# Minibinder variants against a putative transcriptional regulator

The target is a putative transcriptional regulator from Alphaproteobacteria.

Target sequence: MQFSPDVLNEKCGSRAVLSHVTSRWGALVLIALMDGTLRFSALRRRVGGVSERMLTQSLRLLEDDGLIERIAHQVVPPHVDYRLTPIGTDVARNVLALARCIESNLDTITRFQNARASA

Starting binder sequence: SDSDDERRRRKMAIFDRVFDRAERRFEARLRREGPSDELEDLFDAMIAALNALYDILNGDPRAAEDFRVFARYAGEFQDDLVALYRAVT

Structure prediction before any mutation:
């Protein structure tokens, strides 16, 4: 074992960020924002099935990680938009690739799941 | 200290209760009136004001201006937001 990845080290700061990024709502928020800047209500509709509380918490974690930014527009009426940062765009691209990999193998995954349920 | 942690925990509990009540009232109004751009603007302002209060509670007092701006546009939620601000600041 010549190299140990940092995310496998329980004391590594990247583990917390990974957990936010790979969480149910965190991953979906990152993917949804790849299409562009969205206000809170539009983001909630795009993600689907998320409560306001859970969306707020996920956005807060991602903002604290520096993966998204919250933009408070000084207009009337004022509103807030969310968008990916440059680092957030890099992360979201990889999250989307993971989601696409699962999707392209879904028939095979479903067959395994059905075989286990039939046993 | 333990007393500082207890005070913070109590402030966060008040924040959570106000957030939950605001969400329920918004959902009730949405069911009654259906979606509209004005209702979405109101909701987004309410959420923005709550987020500013969360930031203040977690040590960013510069969010106070954001709170004042967004709370003005929170309609029927403004009084609850102002009361929360006074309770946690």

All structures, and all verdicts on whether binding rises, falls or holds, are computed rather than measured.

## Round 1: p.Asp41Ala

Binder Asp41, on helix 2, forms a salt bridge with target Arg39. With alanine there, the design is predicted to bind about as well as the start, which remains the running best.

Ala41 makes no lasting contact, and binder Asp44 also loses its bridge to target Arg39. Pairing with this arginine seems to contribute little.

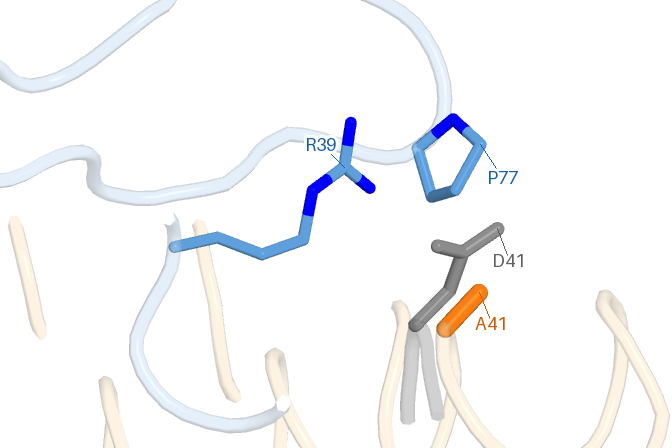
The p.Asp41Ala site, with the old side chain in gray, the new one in orange, and target Arg39 and Pro77 in blue. Dashes in these pictures mark polar contacts in a single prediction; only those that persist from model to model count as bonds in the text.

## Round 2: p.Phe15Tyr and p.Ala48Gly

Binder Phe15, on helix 1, has no persistent partner, and Ala48, on helix 2, grazes target Val80. The double mutant is predicted to bind better and becomes the running best.

The hydroxyl of Tyr15 hydrogen-bonds to target Arg60, Gly48 still skims target Val80, and binder Asp44 settles against target His79. Either the new bond or the extra room could help.

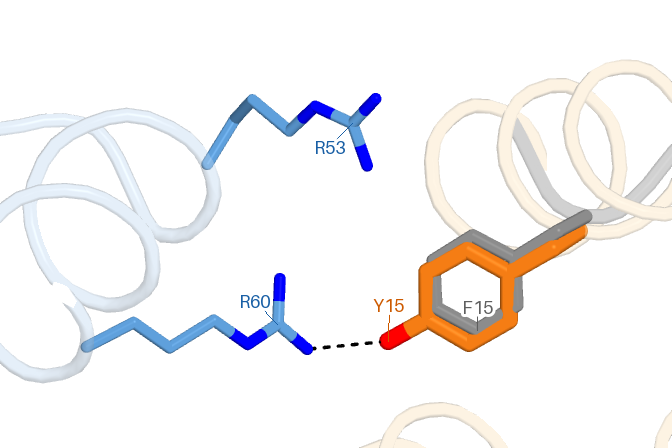
The p.Phe15Tyr site with target Arg53 and Arg60.

## Round 3: p.Phe43Tyr and p.Asp44Asn

On helix 2, binder Phe43 rests against target Phe40, Ser41, Arg44 and Glu52. Binder Asp44 pairs with target Arg39, touches His79, and hydrogen-bonds to both the backbone and side chain of Ser41. Predicted binding is far worse with these mutations, and neither is kept.

Tyr43 gains a hydrogen bond to target Glu52 but leaves Arg44. Binder Asn44 loses the salt bridge and the backbone bond. An amide may be a poor substitute for the carboxylate, or the added hydroxyl may crowd position 43.

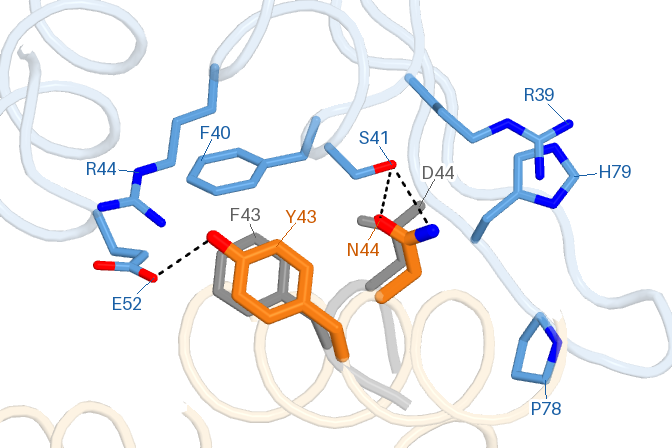
The p.Phe43Tyr and p.Asp44Asn sites among target Arg39, Phe40, Ser41, Arg44, Glu52 and His79.

## Round 4: p.Val69Phe

Binder Val69, on helix 3, lies against target Pro78. Phenylalanine leaves predicted binding essentially unchanged, so valine stays.

The ring reaches target Gln74 and Val75 as well as Pro78. A wider footprint here apparently brings no net benefit.

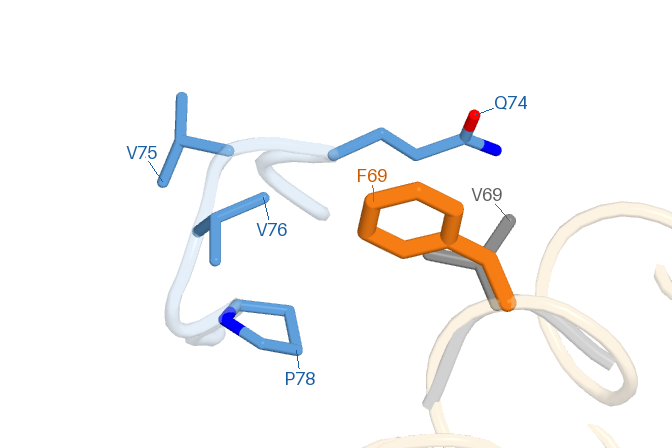
The p.Val69Phe site with target Gln74, Val75, Val76 and Pro78.

## Round 5: p.Glu40Asp and p.Asp66Ile

Binder Glu40, on helix 2, touches target Ser41 and forms a salt bridge with Arg45. Binder Asp66, on helix 3, has no regular contact. This variant is predicted to bind better, and both mutations join the running best.

Asp40 keeps both contacts with a shorter side chain, while Ile66 brushes target Ala72 and Gln74. A less flexible acid may cost less to hold in place, or isoleucine may suit its surroundings better. Their contributions cannot be separated.

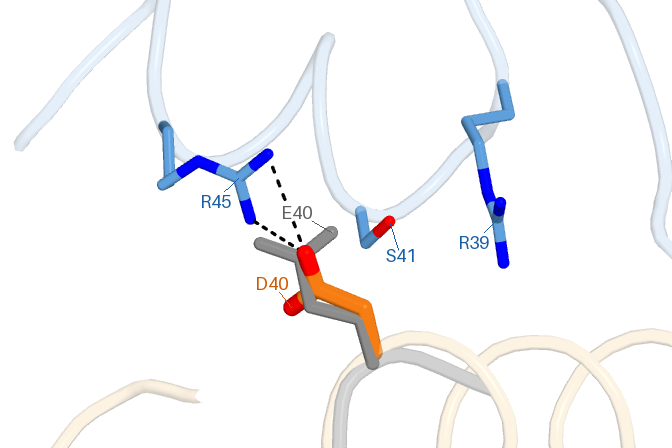
The p.Glu40Asp site with target Arg39, Ser41 and Arg45.

## Round 6: p.Asn51Thr and p.Phe70Val

Binder Asn51, on helix 2, contacts target Arg70 and hydrogen-bonds to Tyr82. Binder Phe70, on helix 3, covers target Ala72, Pro78, His79 and Val80. The mutant is predicted to bind worse and is set aside.

Thr51 only grazes target Arg70, and Val70 scarcely reaches target Pro78. Both replacements seem too short, one giving up a hydrogen bond and the other a largely nonpolar patch.

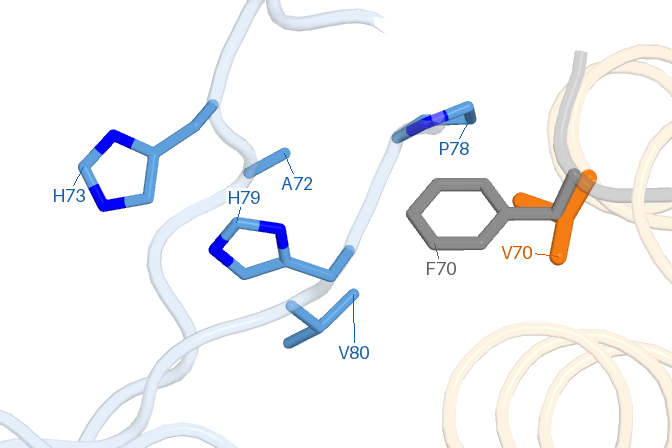
The p.Phe70Val site with target Ala72, His73, Pro78, His79 and Val80.

## Round 7: p.Asp20His and p.Phe26Tyr

On binder helix 1, Asp20 forms a salt bridge with target Arg53, and Phe26 lightly touches target Glu52. Together the mutations give much worse predicted binding, and the running best stands.

Tyr26 lies more fully against target Glu52, but His20 finds no stable partner. The lost charge pair is a plausible cause, although the tyrosine may carry its own cost.

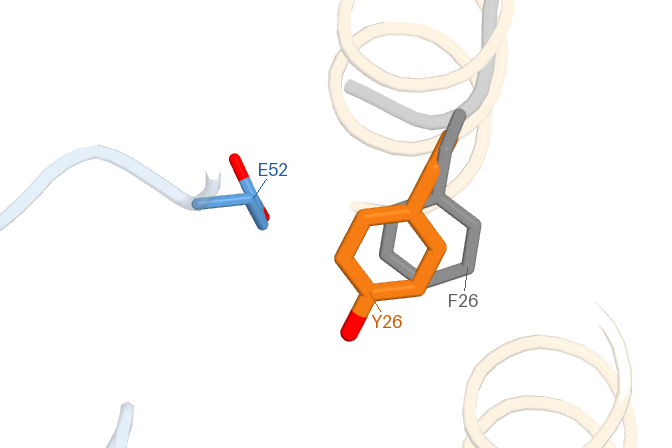
The p.Phe26Tyr site with target Glu52.

## Round 8: p.Asp20Ser and p.Tyr54Leu

Binder Asp20, the partner of target Arg53, now changes along with Tyr54, which leans from helix 2 onto target Arg60. The design is predicted to bind worse and is not retained.

Ser20 hardly reaches target Arg53. Leu54 still contacts target Arg60, which loses its bond to binder Tyr15 and pairs with binder Asp55. The missing acid at position 20 is again a suspect, though again not an isolated one.

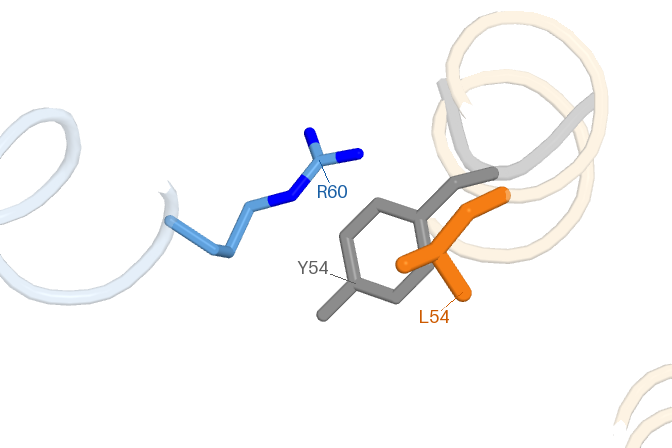
The p.Tyr54Leu site with target Arg60.

## Round 9: p.Asp40His

Binder Asp40 sits against target Ser41 and pairs with Arg45. The histidine variant is predicted to bind worse, so aspartate remains.

His40 touches both residues and hydrogen-bonds to target Arg45, but the salt bridge is gone. A mostly neutral ring probably cannot replace a negative charge beside this arginine.

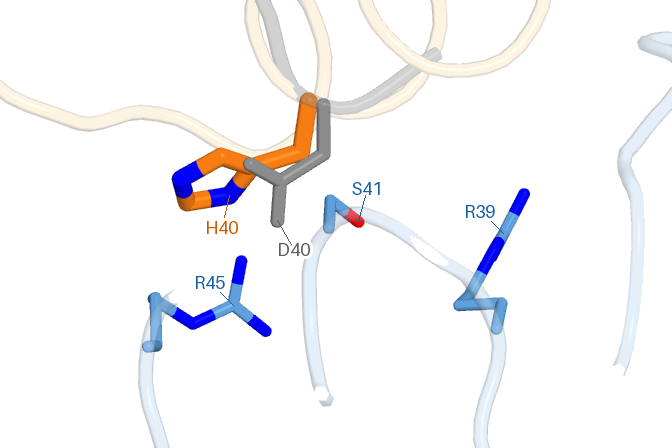
The p.Asp40His site with target Arg39, Ser41 and Arg45.

## Round 10: p.Asp55Lys

Binder Asp55, on helix 2, forms a salt bridge with target Arg70. Reversing its charge worsens predicted binding, and the mutation is dropped.

Lys55 lies against that arginine, so repulsion likely replaces attraction. Binder Asn51 also loses its bond to target Tyr82, and binder Phe70 its contact with target Ala72.

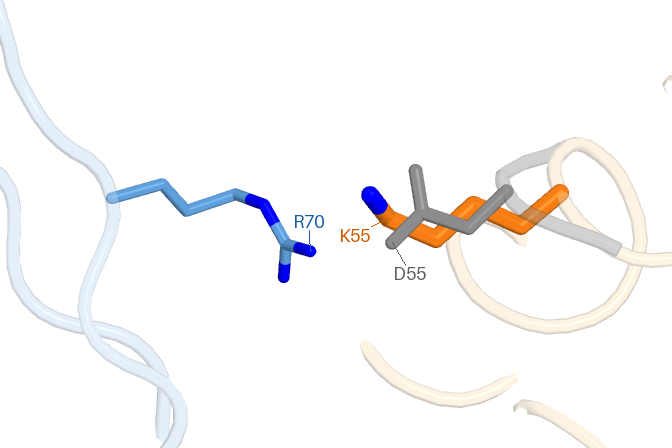
The p.Asp55Lys site with target Arg70.

## Round 11: p.Asn51Phe and p.Val69Leu

Binder Asn51 touches target Arg70 and bonds to Tyr82, while binder Val69 meets target Gln74 and Pro78. With both enlarged, the design is predicted to bind worse, leaving the running best in place.

Leu69 keeps the same partners. Phe51 spreads over target Phe40, Thr56, Arg60, Arg70 and Tyr82 but lacks the hydrogen bond. The ring may cover polar groups without satisfying them, though a cost from leucine is not excluded.

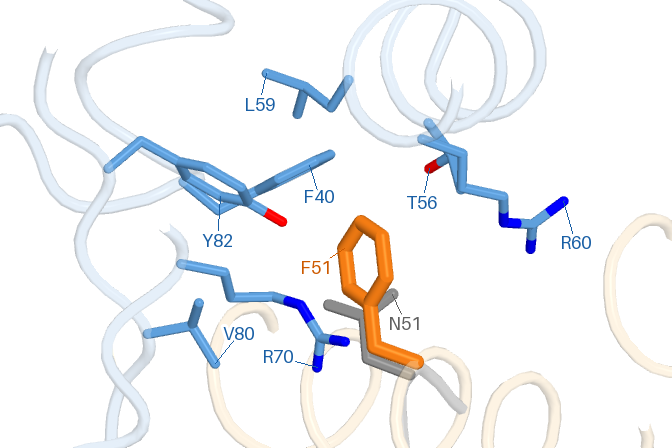
The p.Asn51Phe site with target Phe40, Thr56, Arg60, Arg70 and Tyr82.

## Round 12: p.Asp40Leu and p.Val69Asp

Binder Asp40 engages target Ser41 and Arg45, and binder Val69 rests on target Gln74 and Pro78. Predicted binding is worse for this pair, and neither mutation goes forward.

Leu40 makes only glancing contact with target Arg45. Asp69 hydrogen-bonds to target Gln74 but leaves Pro78. Losing the salt bridge probably hurts, as in round 9, and losing the proline contact may add to it.

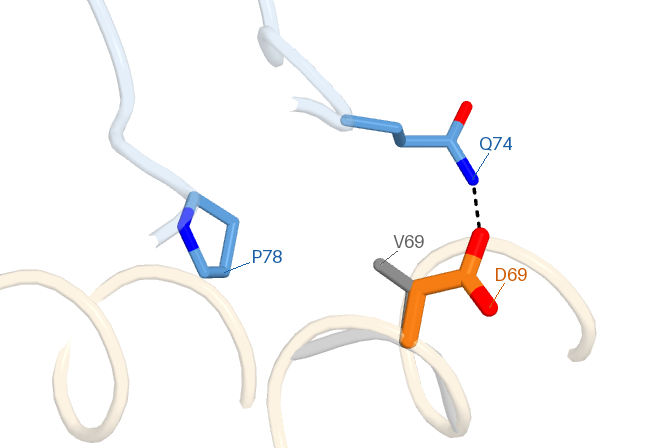
The p.Val69Asp site with target Gln74 and Pro78.

## Round 13: p.Tyr54Glu

Binder Tyr54 lies along target Arg60. The glutamate variant is predicted to bind about equally well, and tyrosine is retained.

Binder Glu54 and Asp55 both form salt bridges with that arginine, while binder Tyr15 loses its bond to it. The gains and losses may cancel.

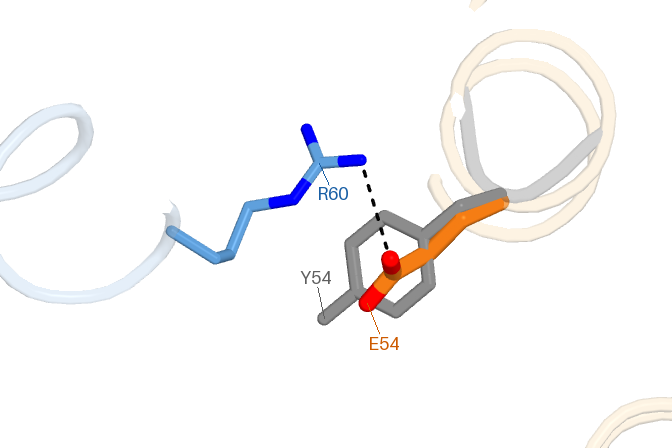
The p.Tyr54Glu site with target Arg60.

## Round 14: p.Asp40Glu and p.Asp55Arg

Binder Asp40 and Asp55 pair with target Arg45 and Arg70, respectively. This mutant is predicted to bind far worse and is discarded.

Glu40 keeps its bridge and adds a hydrogen bond to target Ser41, whereas Arg55 puts positive charge against target Arg70. Repulsion is the likely problem, as in round 10, although undoing p.Glu40Asp may contribute.

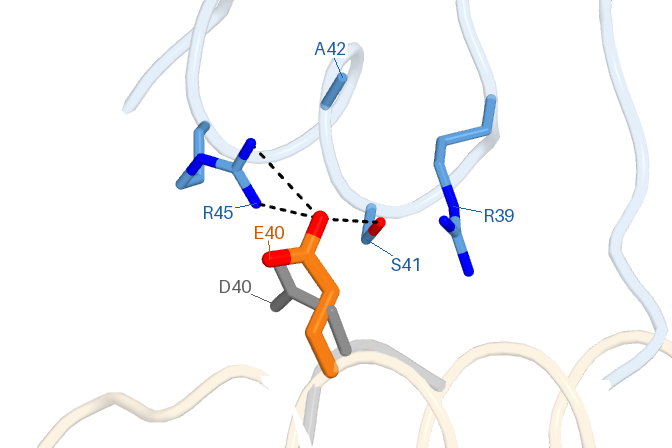
The p.Asp40Glu site with target Arg39, Ser41, Ala42 and Arg45.

## Round 15: p.Phe19Val and p.Glu27His

On helix 1, binder Phe19 spans target Glu52, Arg53 and Thr56. Binder Glu27 pairs with target Arg44 while sitting against the like-charged Glu52. Predicted binding becomes much worse, so both original residues stay.

Val19 merely brushes target Arg53. His27 hydrogen-bonds to target Glu52 but forms no salt bridge, and binder Glu23 loses its bond to the Glu52 backbone. These losses seem to outweigh any relief of repulsion.

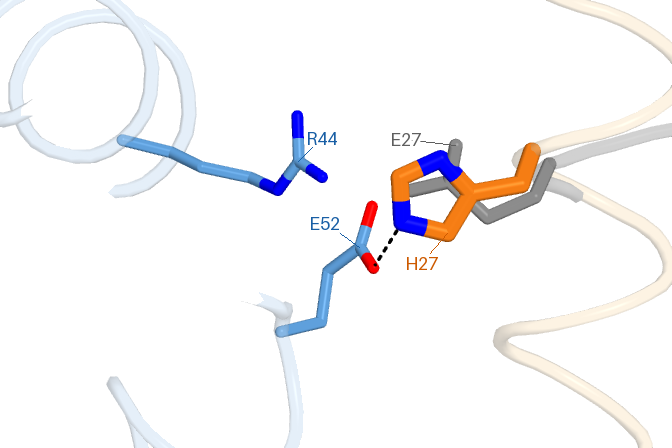
The p.Glu27His site with target Arg44 and Glu52.

## Round 16: p.Asp44Leu

Binder Asp44 hydrogen-bonds to target Ser41, pairs with Arg39 and touches His79. With leucine, the design is predicted to bind far worse and is rejected.

Leu44 cannot be placed reliably, so its contacts are unknown. Its side chain cannot form hydrogen bonds, and since the Arg39 bridge seems dispensable in round 1, the bonds to target Ser41 may be the greater loss.

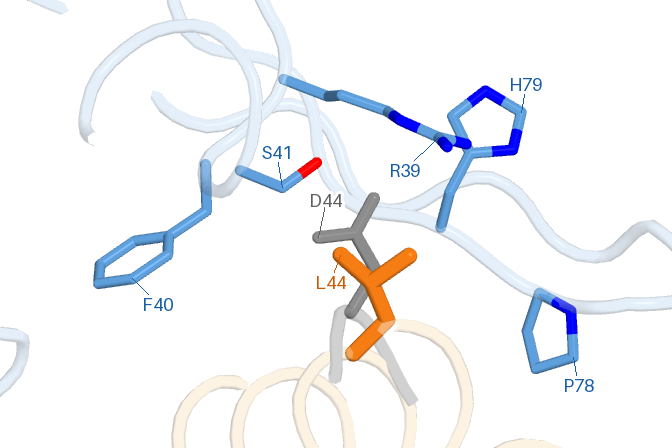
The p.Asp44Leu site with target Arg39, Phe40, Ser41, Pro78 and His79.

## Round 17: p.Tyr54Gln

Binder Tyr54, against target Arg60, now becomes a neutral amide. Predicted binding holds roughly level, and the running best is unchanged.

Gln54 touches and hydrogen-bonds to the arginine, which again exchanges binder Tyr15 for Asp55 as a partner. Position 54 appears not to require a ring.

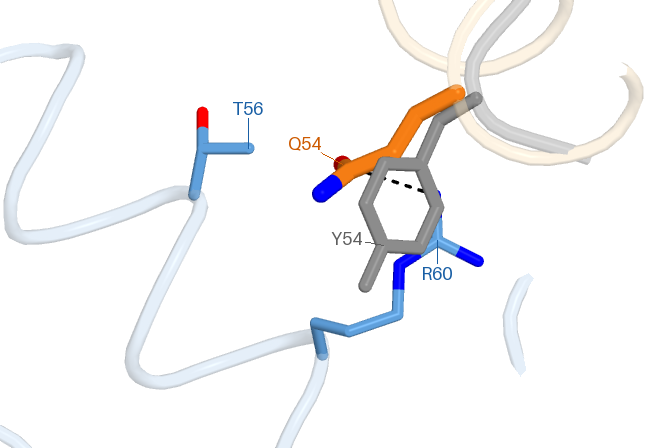
The p.Tyr54Gln site with target Thr56 and Arg60.

## Round 18: p.Gly48Tyr and p.Val69Ile

Binder Gly48 just reaches target Val80, and binder Val69 contacts target Gln74 and Pro78. The combination is predicted to bind worse and is not carried forward.

Tyr48 presses on target Phe40 and Val80 and bonds to the latter's backbone, while Ile69 keeps only target Pro78. Binder Tyr15, Phe19 and Glu27 each lose a contact, suggesting that added bulk shifts helix 1 on the target.

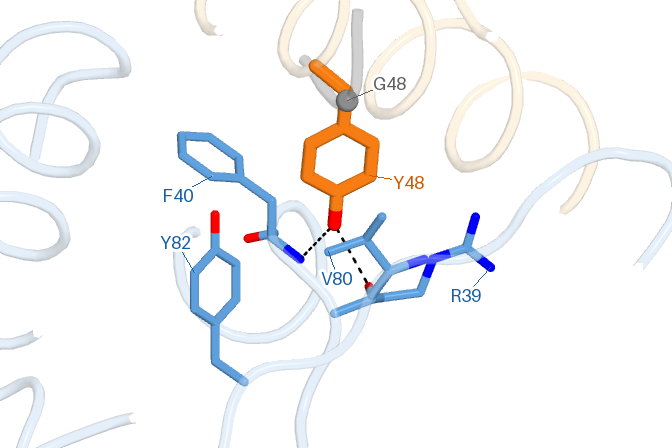
The p.Gly48Tyr site with target Arg39, Phe40, Val80 and Tyr82.

## Round 19: p.Phe43Leu

Binder Phe43 sits among target Phe40, Ser41, Arg44 and Glu52. The leucine variant is predicted to bind far better and becomes the running best.

Leu43 keeps all those partners except target Arg44. Binder Asp44 now nestles against target Ser41, while binder Tyr15 loses its bond to target Arg60. A smaller hydrophobic residue may let helix 2 seat more snugly, though the contacts alone do not explain so large a gain.

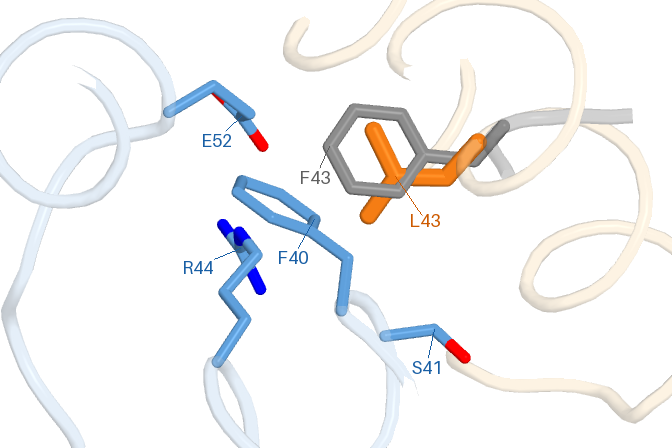
The p.Phe43Leu site with target Phe40, Ser41, Arg44 and Glu52.

## The final design

The best design overall carries p.Phe15Tyr, p.Glu40Asp, p.Phe43Leu, p.Ala48Gly and p.Asp66Ile, and is predicted to bind far better than the start. Its interface is modelled with confidence.

Final binder sequence: SDSDDERRRRKMAIYDRVFDRAERRFEARLRREGPSDELDDLLDAMIGALNALYDILNGDPRAAEIFRVFARYAGEFQDDLVALYRAVT

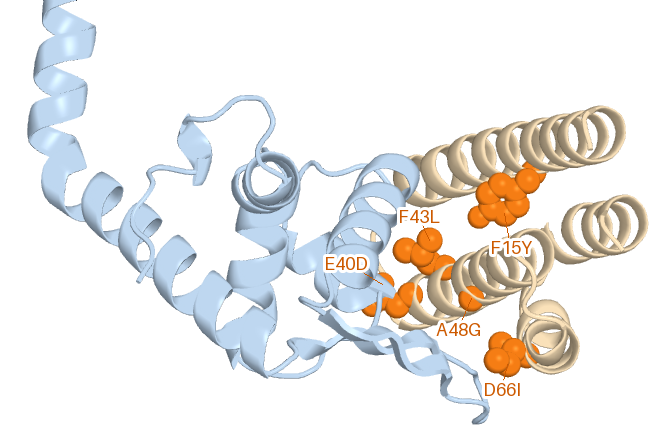
The whole final complex, with the target in pale blue, the binder in pale orange and side chains that differ from the start as orange spheres.

## What this target wants from a binder

The predictions favor acids facing the target's arginines. Single mutations support binder Asp40 opposite target Arg45, Asp55 opposite target Arg70, and especially Asp44 at target Ser41 and Arg39. Paired mutations suggest the same for binder Asp20 opposite target Arg53.

They also favor hydrophobic side chains sized to their sites. Leucine is preferred to phenylalanine at binder position 43, beside target Phe40. On the less certain evidence of paired mutations, the binder does best with Phe19 across target Glu52, Arg53 and Thr56, Phe70 on the patch around target Pro78, a small residue at position 48, and Asn51 bonding to target Tyr82.

Binder positions 41, 54 and 69 tolerate the single substitutions tried, and the hydrogen bond from Tyr15 appears optional. The predictions argue against positive charge at position 55, removing the key acids, shrinking the rings at 19 and 70, and adding bulk at 48 or 51, even when that bulk makes more contacts.